The starting design is a 72-residue minibinder that lays two helices against GDP-mannose pyrophosphatase. All structures and binding outcomes described here come from computation, and none has been measured.

Target sequence: MEFEEKTISRKEIYQGPIFKLVQDQVELPEGKGTAQRDLIFHNGAVCVLAVTAEDKIVLVKQYRKAIEAVSYEIPAGKLELGENADPMAAALRELEEEVAYTAKLELLYDFYSAIGFCNEKLKLYLASDLVKVENPRPQDDDETLEVLEVSLEEAKNLIQSGHICDAKTIMAIQYWELQKK

Starting binder sequence: NEYLRRRGFRFARFLLRRAQANGGEPTDGSAEAFAVLLRALRERGIEPDDEFREVIAQYSVYYRAYLERKAQ

Structure prediction before any mutation:
């Protein structure tokens, strides 16, 4: 493969329920020697741009421990056991569980979130024809979130103020704005 | 393992409800996802609890019927 960095050795540093961290020693191409690569392996995730009949999008407001702040984001969740075989079903499950909607889904983008060191792959779906469903949130769920619906202008203001600071969410809002032109 | 069992149960229950809402007919994708889930649990030694086993039992009825229809 072009520019391939052959793995000389791999040291597993951490294996958790969400990701695996390794350190690779690699052989650089064109005889340039060796290097260390710190790598995270992740099972991927799904996320949903859900557009209401009132021309608003659905966001969730939640605390993100990684940045120690509240973030406004489109509904999303990591893929669970078996969900890689049907990521659209996973997206519908997340939409239903987080915001109590089901919908017609269309895949928009399939992309890596932090390709320089992590293979987390996101599938962004467009949800239309939203229908409210009864799906009570699990009482023992460790996620706390607030659901809101915002206009395009409100979404753009949230980006400018820094309340929306998440790549998949900004990408979805930009896609939505482009479709309105 | 407990985390994975709980998350697997939620997905299995979701698949069951979708099949029930569709007249007992899984889609090709959902039928495959259910089979992969069961294999993943077995490979990891994750034992379903009674509630999870009930979901598996109910879905398996639809899955068997799905396979029979697809063989025609």
């Amino acid at each position: 493969m072009e520019f391939e960095e052959k793995t000389i050795s791999r040291k597993e540093i951490y294996q958790g329920p969400i990701f695996k961290l390794v350190q690779d020693q690699v052989e650089l191409p064109e005889g340039k020697g060796t290097a260390q690569r710190d790598l995270i392996f992740h099972n991927g995730a799904v996320c949903v741009l859900a557009v209401t009949a009132e021309d608003k999008i659905v966001l969730v407001k939640q605390y993100r421990k990684a940045i120690e702040a509240v973030s406004y984001e489109i509904p999303a969740g990591k893929l669970e056991l078996g969900e890689n075989a049907d990521p659209m079903a996973a997206a519908l499950r997340e939409l239903e569980e987080e915001v109590a909607y089901t919908a017609k889904l269309e895949l928009l983008y399939d992309f890596y979130s932090a390709i320089g060191f992590c293979n987390e792959k996101l599938k962004l779906y467009l949800a239309s024809d939203l229908v409210k469903v009864e799906n009570p949130r699990p009482q023992d769920d460790d996620e706390t979130l607030e659901v809101l619906e915002v206009s395009l202008e409100e979404a753009k203001n949230l980006i400018q103020s820094g309340h929306i600071c998440d790549a998949k969410t900004i990408m979805a809002i930009q896609y939505w704005e482009l479709q309105k032109k | 393992n407990e985390y994975l069992r709980r998350r697997g149960f939620r997905f299995a229950r979701f698949l069951l409800r979708r099949a029930q809402a569709n007249g007992g007919e899984p889609t090709d994708g959902s039928a495959e996802a259910f089979a992969v889930l069961l294999r993943a649990l077995r490979e990891r030694g994750i034992e379903p609890d009674d509630e999870f086993r009930e979901v598996i039992a109910q879905y398996s009825v639809y899955y068997r019927a799905y396979l029979e229809r697809k063989a025609q």

On the binder's first helix, Phe11 rests on target Gly82 and Glu83, while Phe14 lies against target Ala89, Leu92, Arg93 and Glu96. Binder Arg7, Arg10 and Arg17 form salt bridges with target Glu80, Asp141 and Glu96, respectively. The second helix runs past target Leu81, Gly82, Ala85 and Asp86. Each round makes one substitution in the baseline, meaning the best binder so far.

Round 1 puts aspartate in place of Leu37, a second-helix residue that packs against target Leu81. Predicted affinity decreases, and leucine stays. The variant cannot be placed reliably on the target, but a short, charged side chain is probably a poor partner for a nonpolar leucine.

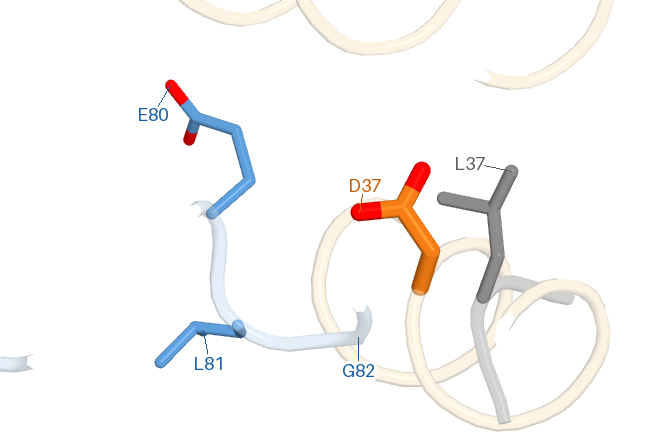
Aspartate (orange) in place of Leu37 (gray), with target Glu80, Leu81 and Gly82 in blue. These views use one predicted model apiece and draw its polar contacts as dashes; a bond that most other predictions lack is treated as absent in the text.

Round 2 tries aspartate in place of Arg44, which lies farther along that helix and only grazes target Leu81. The variant scores below the baseline and is set aside. Its binding geometry is uncertain. Arginine's long chain may shelter Leu81, and an added negative charge may be unwelcome on this acidic surface.

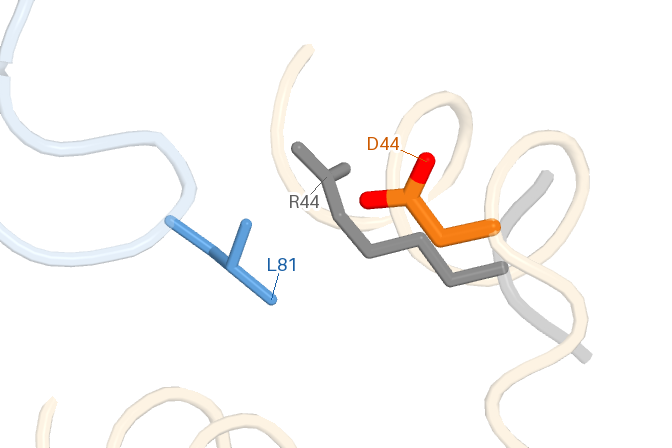
Aspartate in place of Arg44, beside target Leu81.

Round 3 places leucine in place of Ala33, a second-helix residue just within reach of target Gly82, Ala85 and Asp86. The substitution is computed to be unfavorable, so alanine remains. No dependable arrangement emerges for the complex. A likely explanation is that the helix passes too close to the target here to admit a larger side chain.

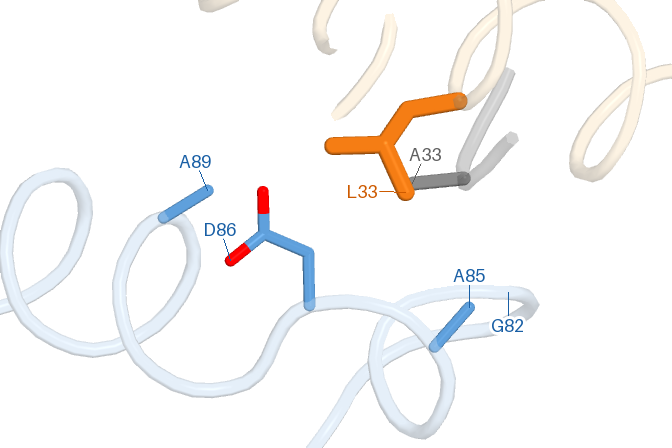
Leucine in place of Ala33, with target Gly82, Ala85, Asp86 and Ala89.

In round 4, the second helix receives serine in place of Ala40, which touches target Leu81. Predicted affinity increases, and Ser40 joins the baseline. Serine keeps the Leu81 contact, while binder Arg7 trades its salt bridge with target Glu80 for one with Glu83 and gains a hydrogen bond to the backbone of target Lys78. The benefit may therefore be indirect, arising from a small shift in how the binder sits.

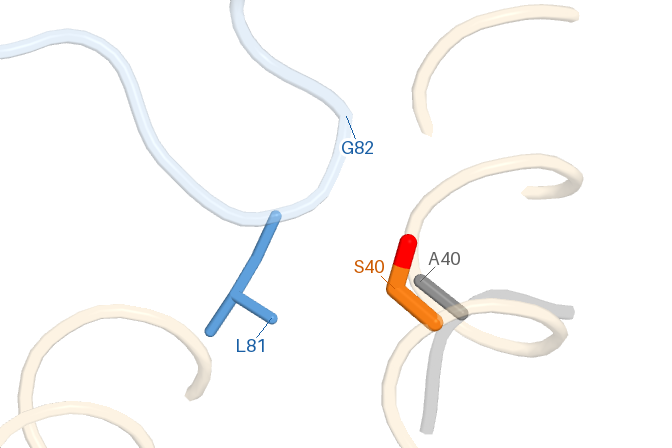
Serine in place of Ala40, with target Leu81 and Gly82.

Round 5 moves to the first helix, with tyrosine in place of Leu4, which contacts target Glu80 and Leu81. This variant is predicted to bind more weakly and is dropped. Tyrosine packs against target Pro17 and Leu81 and hydrogen-bonds to the Pro17 backbone. However, binder Arg7 returns to its salt bridge with target Glu80 and loses both links it gained in round 4, which may outweigh the additions.

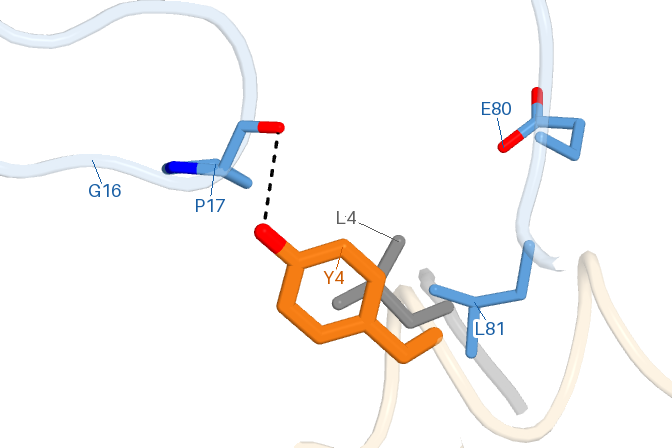
Tyrosine in place of Leu4, with target Gly16, Pro17, Glu80 and Leu81.

Round 6 tests phenylalanine in place of Leu4, the same neighbor of target Glu80 and Leu81. Predicted affinity is essentially unchanged, and the baseline keeps leucine. The ring touches target Pro17 and Leu81, and this time binder Arg7 retains its links to target Lys78 and Glu83. The comparison suggests that a ring is tolerated and that tyrosine's hydroxyl carries the cost.

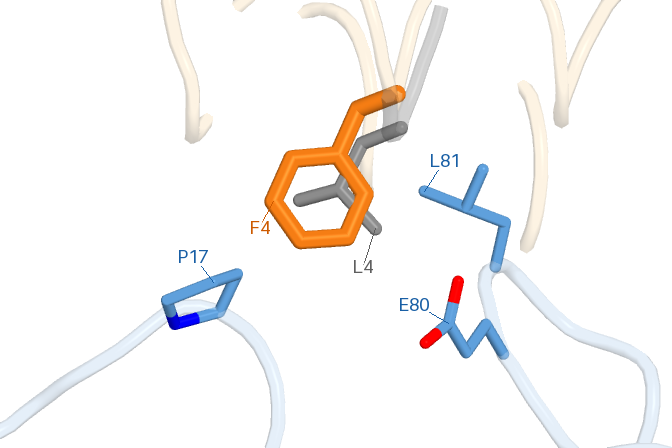
Phenylalanine in place of Leu4, with target Pro17, Glu80 and Leu81.

Round 7 introduces alanine in place of Gly29, which sits early in the second helix and brushes target Ala85 and Asp86. The variant scores above the baseline and replaces it. The new methyl group rests on target Asp86. Alanine also favors helical structure more than glycine does, so both packing and a steadier helix could contribute.

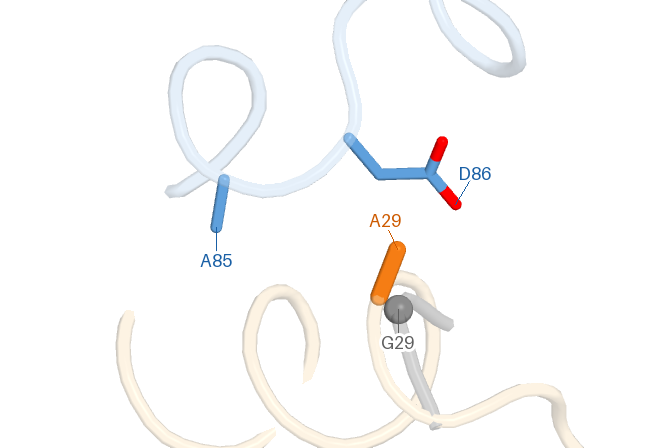
Alanine in place of Gly29, with target Ala85 and Asp86.

Round 8 puts histidine in place of Leu37, again altering a contact with target Leu81. Predicted affinity decreases sharply, and leucine is retained. The modelled complex is too uncertain to interpret. Taken with the aspartate result, this suggests that the position needs a nonpolar side chain, since polar groups give up favorable contacts with water when buried.

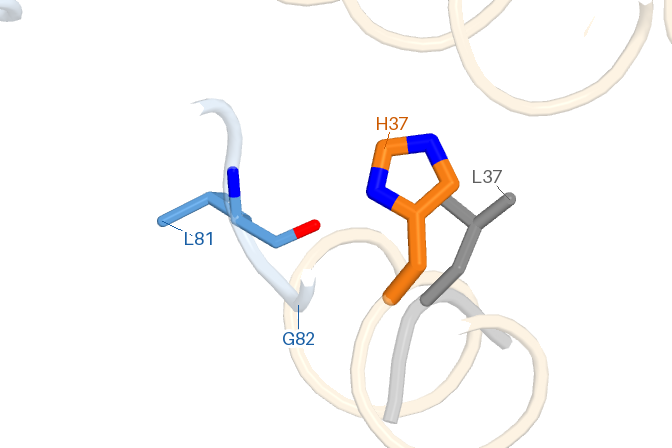
Histidine in place of Leu37, with target Leu81 and Gly82.

Round 9 tries tyrosine in place of Phe11, whose ring now extends from the first helix to target Glu83, Ala89 and Arg93. The variant is predicted to bind far more weakly and is discarded. It has no trustworthy placement on the target. Only a hydroxyl has been added, so the ring probably occupies a snug site with no room or partner for that group.

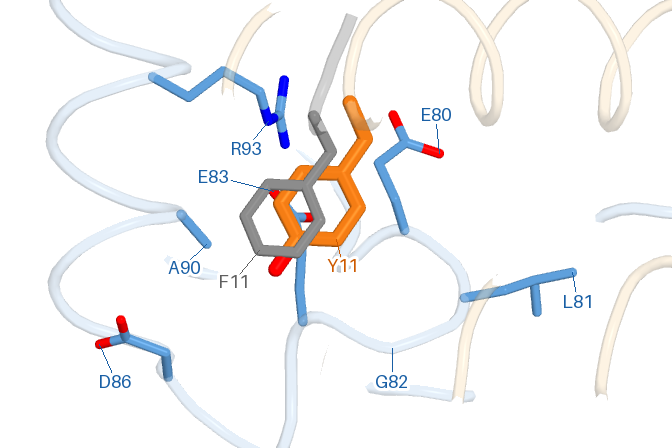
Tyrosine in place of Phe11, with target residues including Gly82, Glu83, Ala90 and Arg93.

Round 10 uses valine in place of Ala33, at the second helix's light contact with target Gly82, Ala85 and Asp86. It scores far below the baseline, which keeps alanine. As with leucine, the binder's position becomes uncertain, and crowding is a plausible cause. Valine also branches next to the backbone, which helices accommodate poorly. A light contact need not mean spare room.

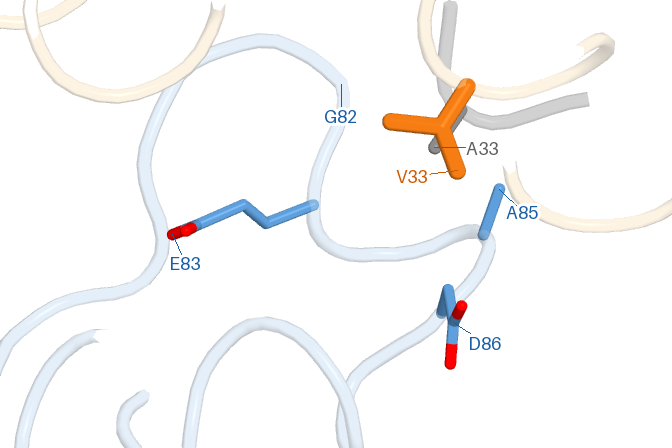
Valine in place of Ala33, with target Gly82, Glu83, Ala85 and Asp86.

In round 11, the first helix carries tyrosine in place of Arg10. In the current baseline this arginine forms a salt bridge with target Glu97 and lies near the like charge of target Arg93. The substitution is expected to reduce affinity and is not kept. Tyrosine leans on target Arg137 instead. Losing the salt bridge seems to cost more than relieving the repulsion gains.

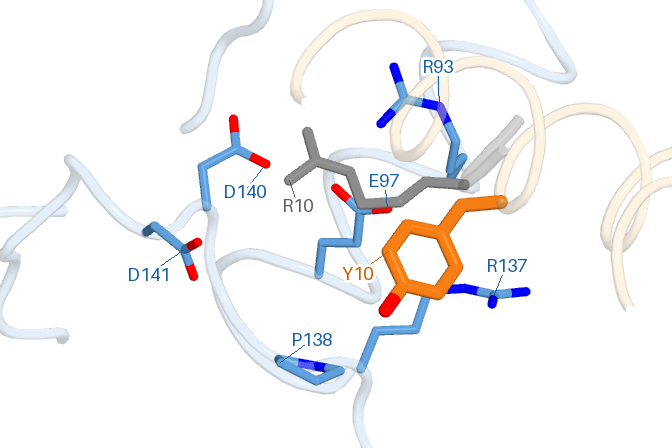
Tyrosine in place of Arg10, with target residues including Arg93, Glu97, Arg137 and Pro138.

Round 12 tests tyrosine in place of Phe14, the first-helix residue lying on target Ala89, Leu92 and Arg93. The change is computed to be strongly unfavorable, and the baseline stands. Tyrosine touches the same residues, so the contacts alone do not explain the result. One possibility is that its hydroxyl is partly buried without a partner.

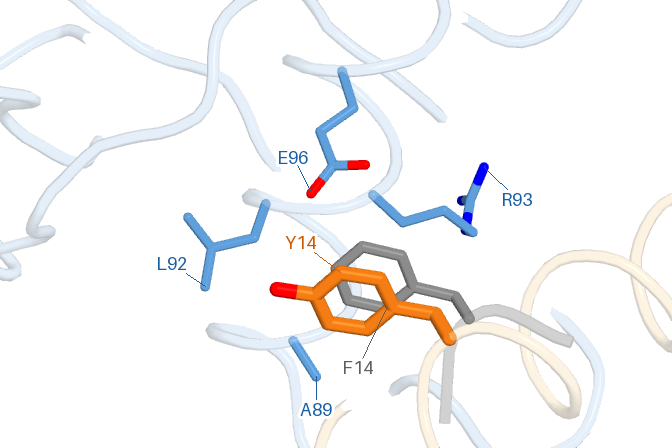
Tyrosine in place of Phe14, with target Ala89, Leu92, Arg93 and Glu96.

Round 13 tests isoleucine in place of Phe14, on that same patch of target Ala89, Leu92 and Arg93. The variant is predicted to bind more tightly and becomes the baseline. Isoleucine keeps those partners while its neighbors adjust. Binder Arg6 now packs against target Pro138 and binder Arg7 against target Arg93, although binder Ser30 loses its backbone hydrogen bond to target Asp86. A more compact nonpolar side chain may let the helix settle better.

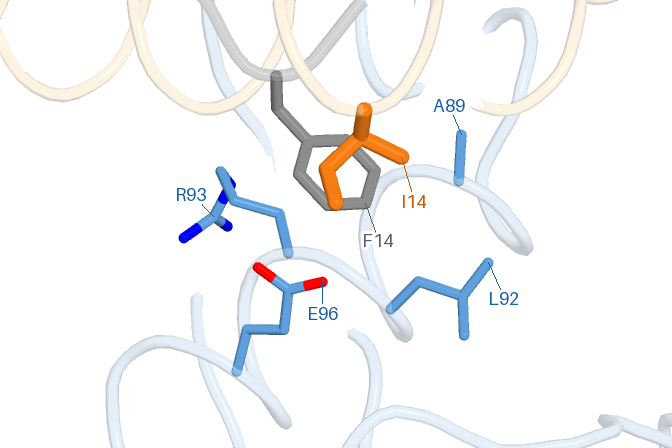
Isoleucine in place of Phe14, with target Ala89, Leu92, Arg93 and Glu96.

Round 14 puts aspartate in place of Phe11, which at this stage covers target Gly82, Glu83, Ala89 and Ala90. Predicted affinity decreases greatly, so phenylalanine stays. No reliable binding mode is found. Aspartate removes a broad packing surface and would bring negative charge near target Glu83, and both effects probably matter.

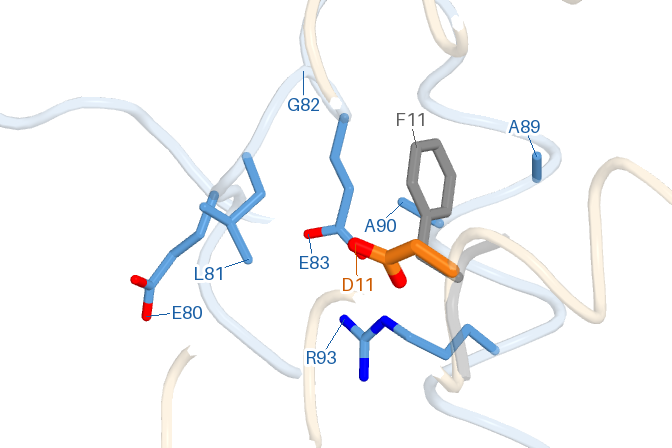
Aspartate in place of Phe11, overlaid on the earlier design's pose, with target residues including Gly82, Glu83, Ala89 and Ala90.

Round 15 tries leucine in place of Ile14, which contacts target Ala89, Leu92 and Arg93. The variant scores below the baseline, and isoleucine is retained. Leucine still meets target Ala89 and Arg93 but no longer packs against Leu92. Because the two side chains are isomers, the result points to shape, with isoleucine's branching apparently fitting this patch better.

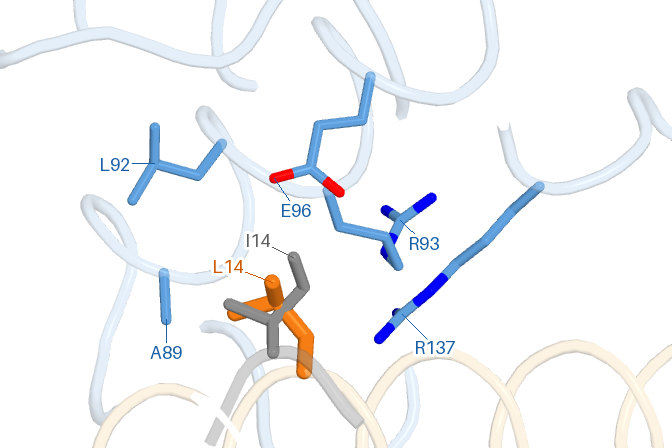
Leucine in place of Ile14, with target Ala89, Leu92, Arg93, Glu96 and Arg137.

Round 16 introduces lysine in place of Arg6, a first-helix residue resting on target Pro138. It scores about level with the baseline, which keeps arginine. Lysine leaves the proline and only skims target Asp141, while binder Arg7 is no longer close to the like charge of target Lys78. Either the proline contact matters little or these small effects offset each other.

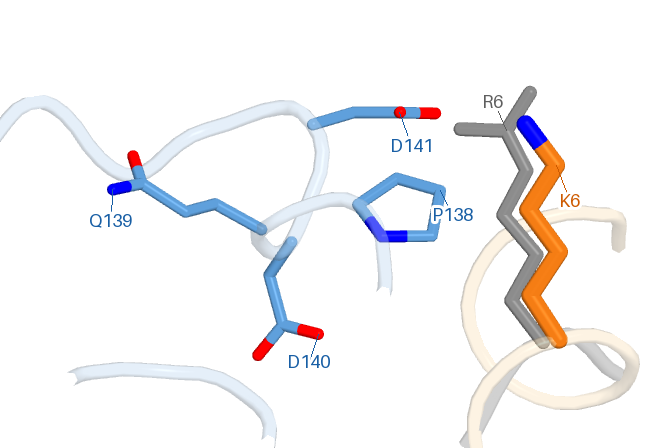
Lysine in place of Arg6, with target Pro138, Gln139, Asp140 and Asp141.

Round 17 puts isoleucine in place of Ala29, where the second helix meets target Asp86. This is expected to reduce affinity, and alanine stays. Isoleucine preserves the Asp86 contact, but binder Arg6, Arg18 and Glu32 lose their packing against target Pro138, Leu92 and Ala85, respectively. Such scattered losses suggest that the extra bulk tilts the binder.

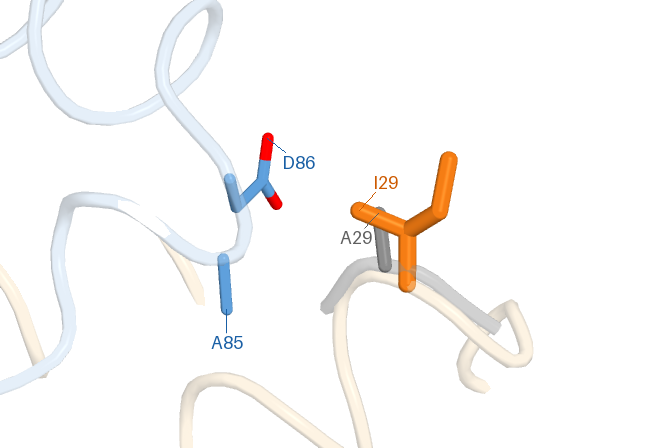
Isoleucine in place of Ala29, with target Ala85 and Asp86.

The best design overall comes from round 13 and scores far above the start. It carries isoleucine in place of Phe14, alanine in place of Gly29 and serine in place of Ala40, and its interface is predicted with confidence.

Final binder sequence: NEYLRRRGFRFARILLRRAQANGGEPTDASAEAFAVLLRSLRERGIEPDDEFREVIAQYSVYYRAYLERKAQ

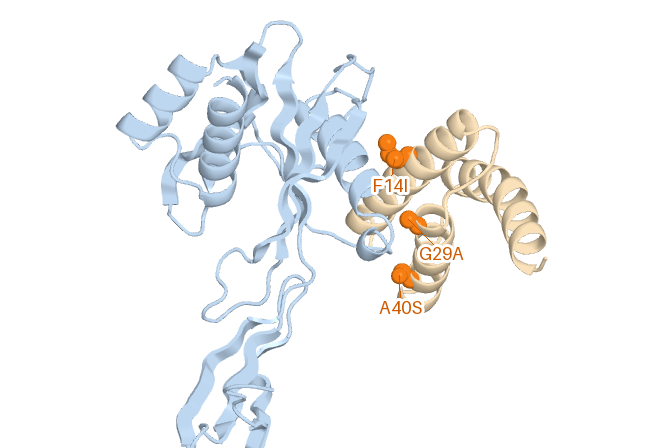
The final complex, with the target in pale blue, the binder in pale orange, and the substituted side chains Ile14, Ala29 and Ser40 as orange spheres.

Against this target, the predictions favor a nonpolar center on the binder's first helix: phenylalanine at position 11 over target Gly82, Glu83, Ala89 and Ala90, and isoleucine at 14 against target Ala89, Leu92 and Arg93. Around that center, binder Arg7, Arg10 and Arg17 pair with target Glu83, Glu97 and Glu96, although only Arg10 is tested directly. Near target Leu81, the favored binder residues are leucine or phenylalanine at 4, leucine at 37, serine at 40 and arginine at 44. Alanine suits positions 29 and 33, where the second helix passes the target closely, and position 6 accepts arginine or lysine.

The predictions disfavor tyrosine at binder positions 4, 10, 11 and 14, aspartate at 11, 37 and 44, histidine at 37, leucine instead of isoleucine at 14, and bulky branched side chains at 29 and 33. In general they favor closely fitted nonpolar groups in the middle of the interface, small residues where space appears tight, and positive charges facing the target's glutamates.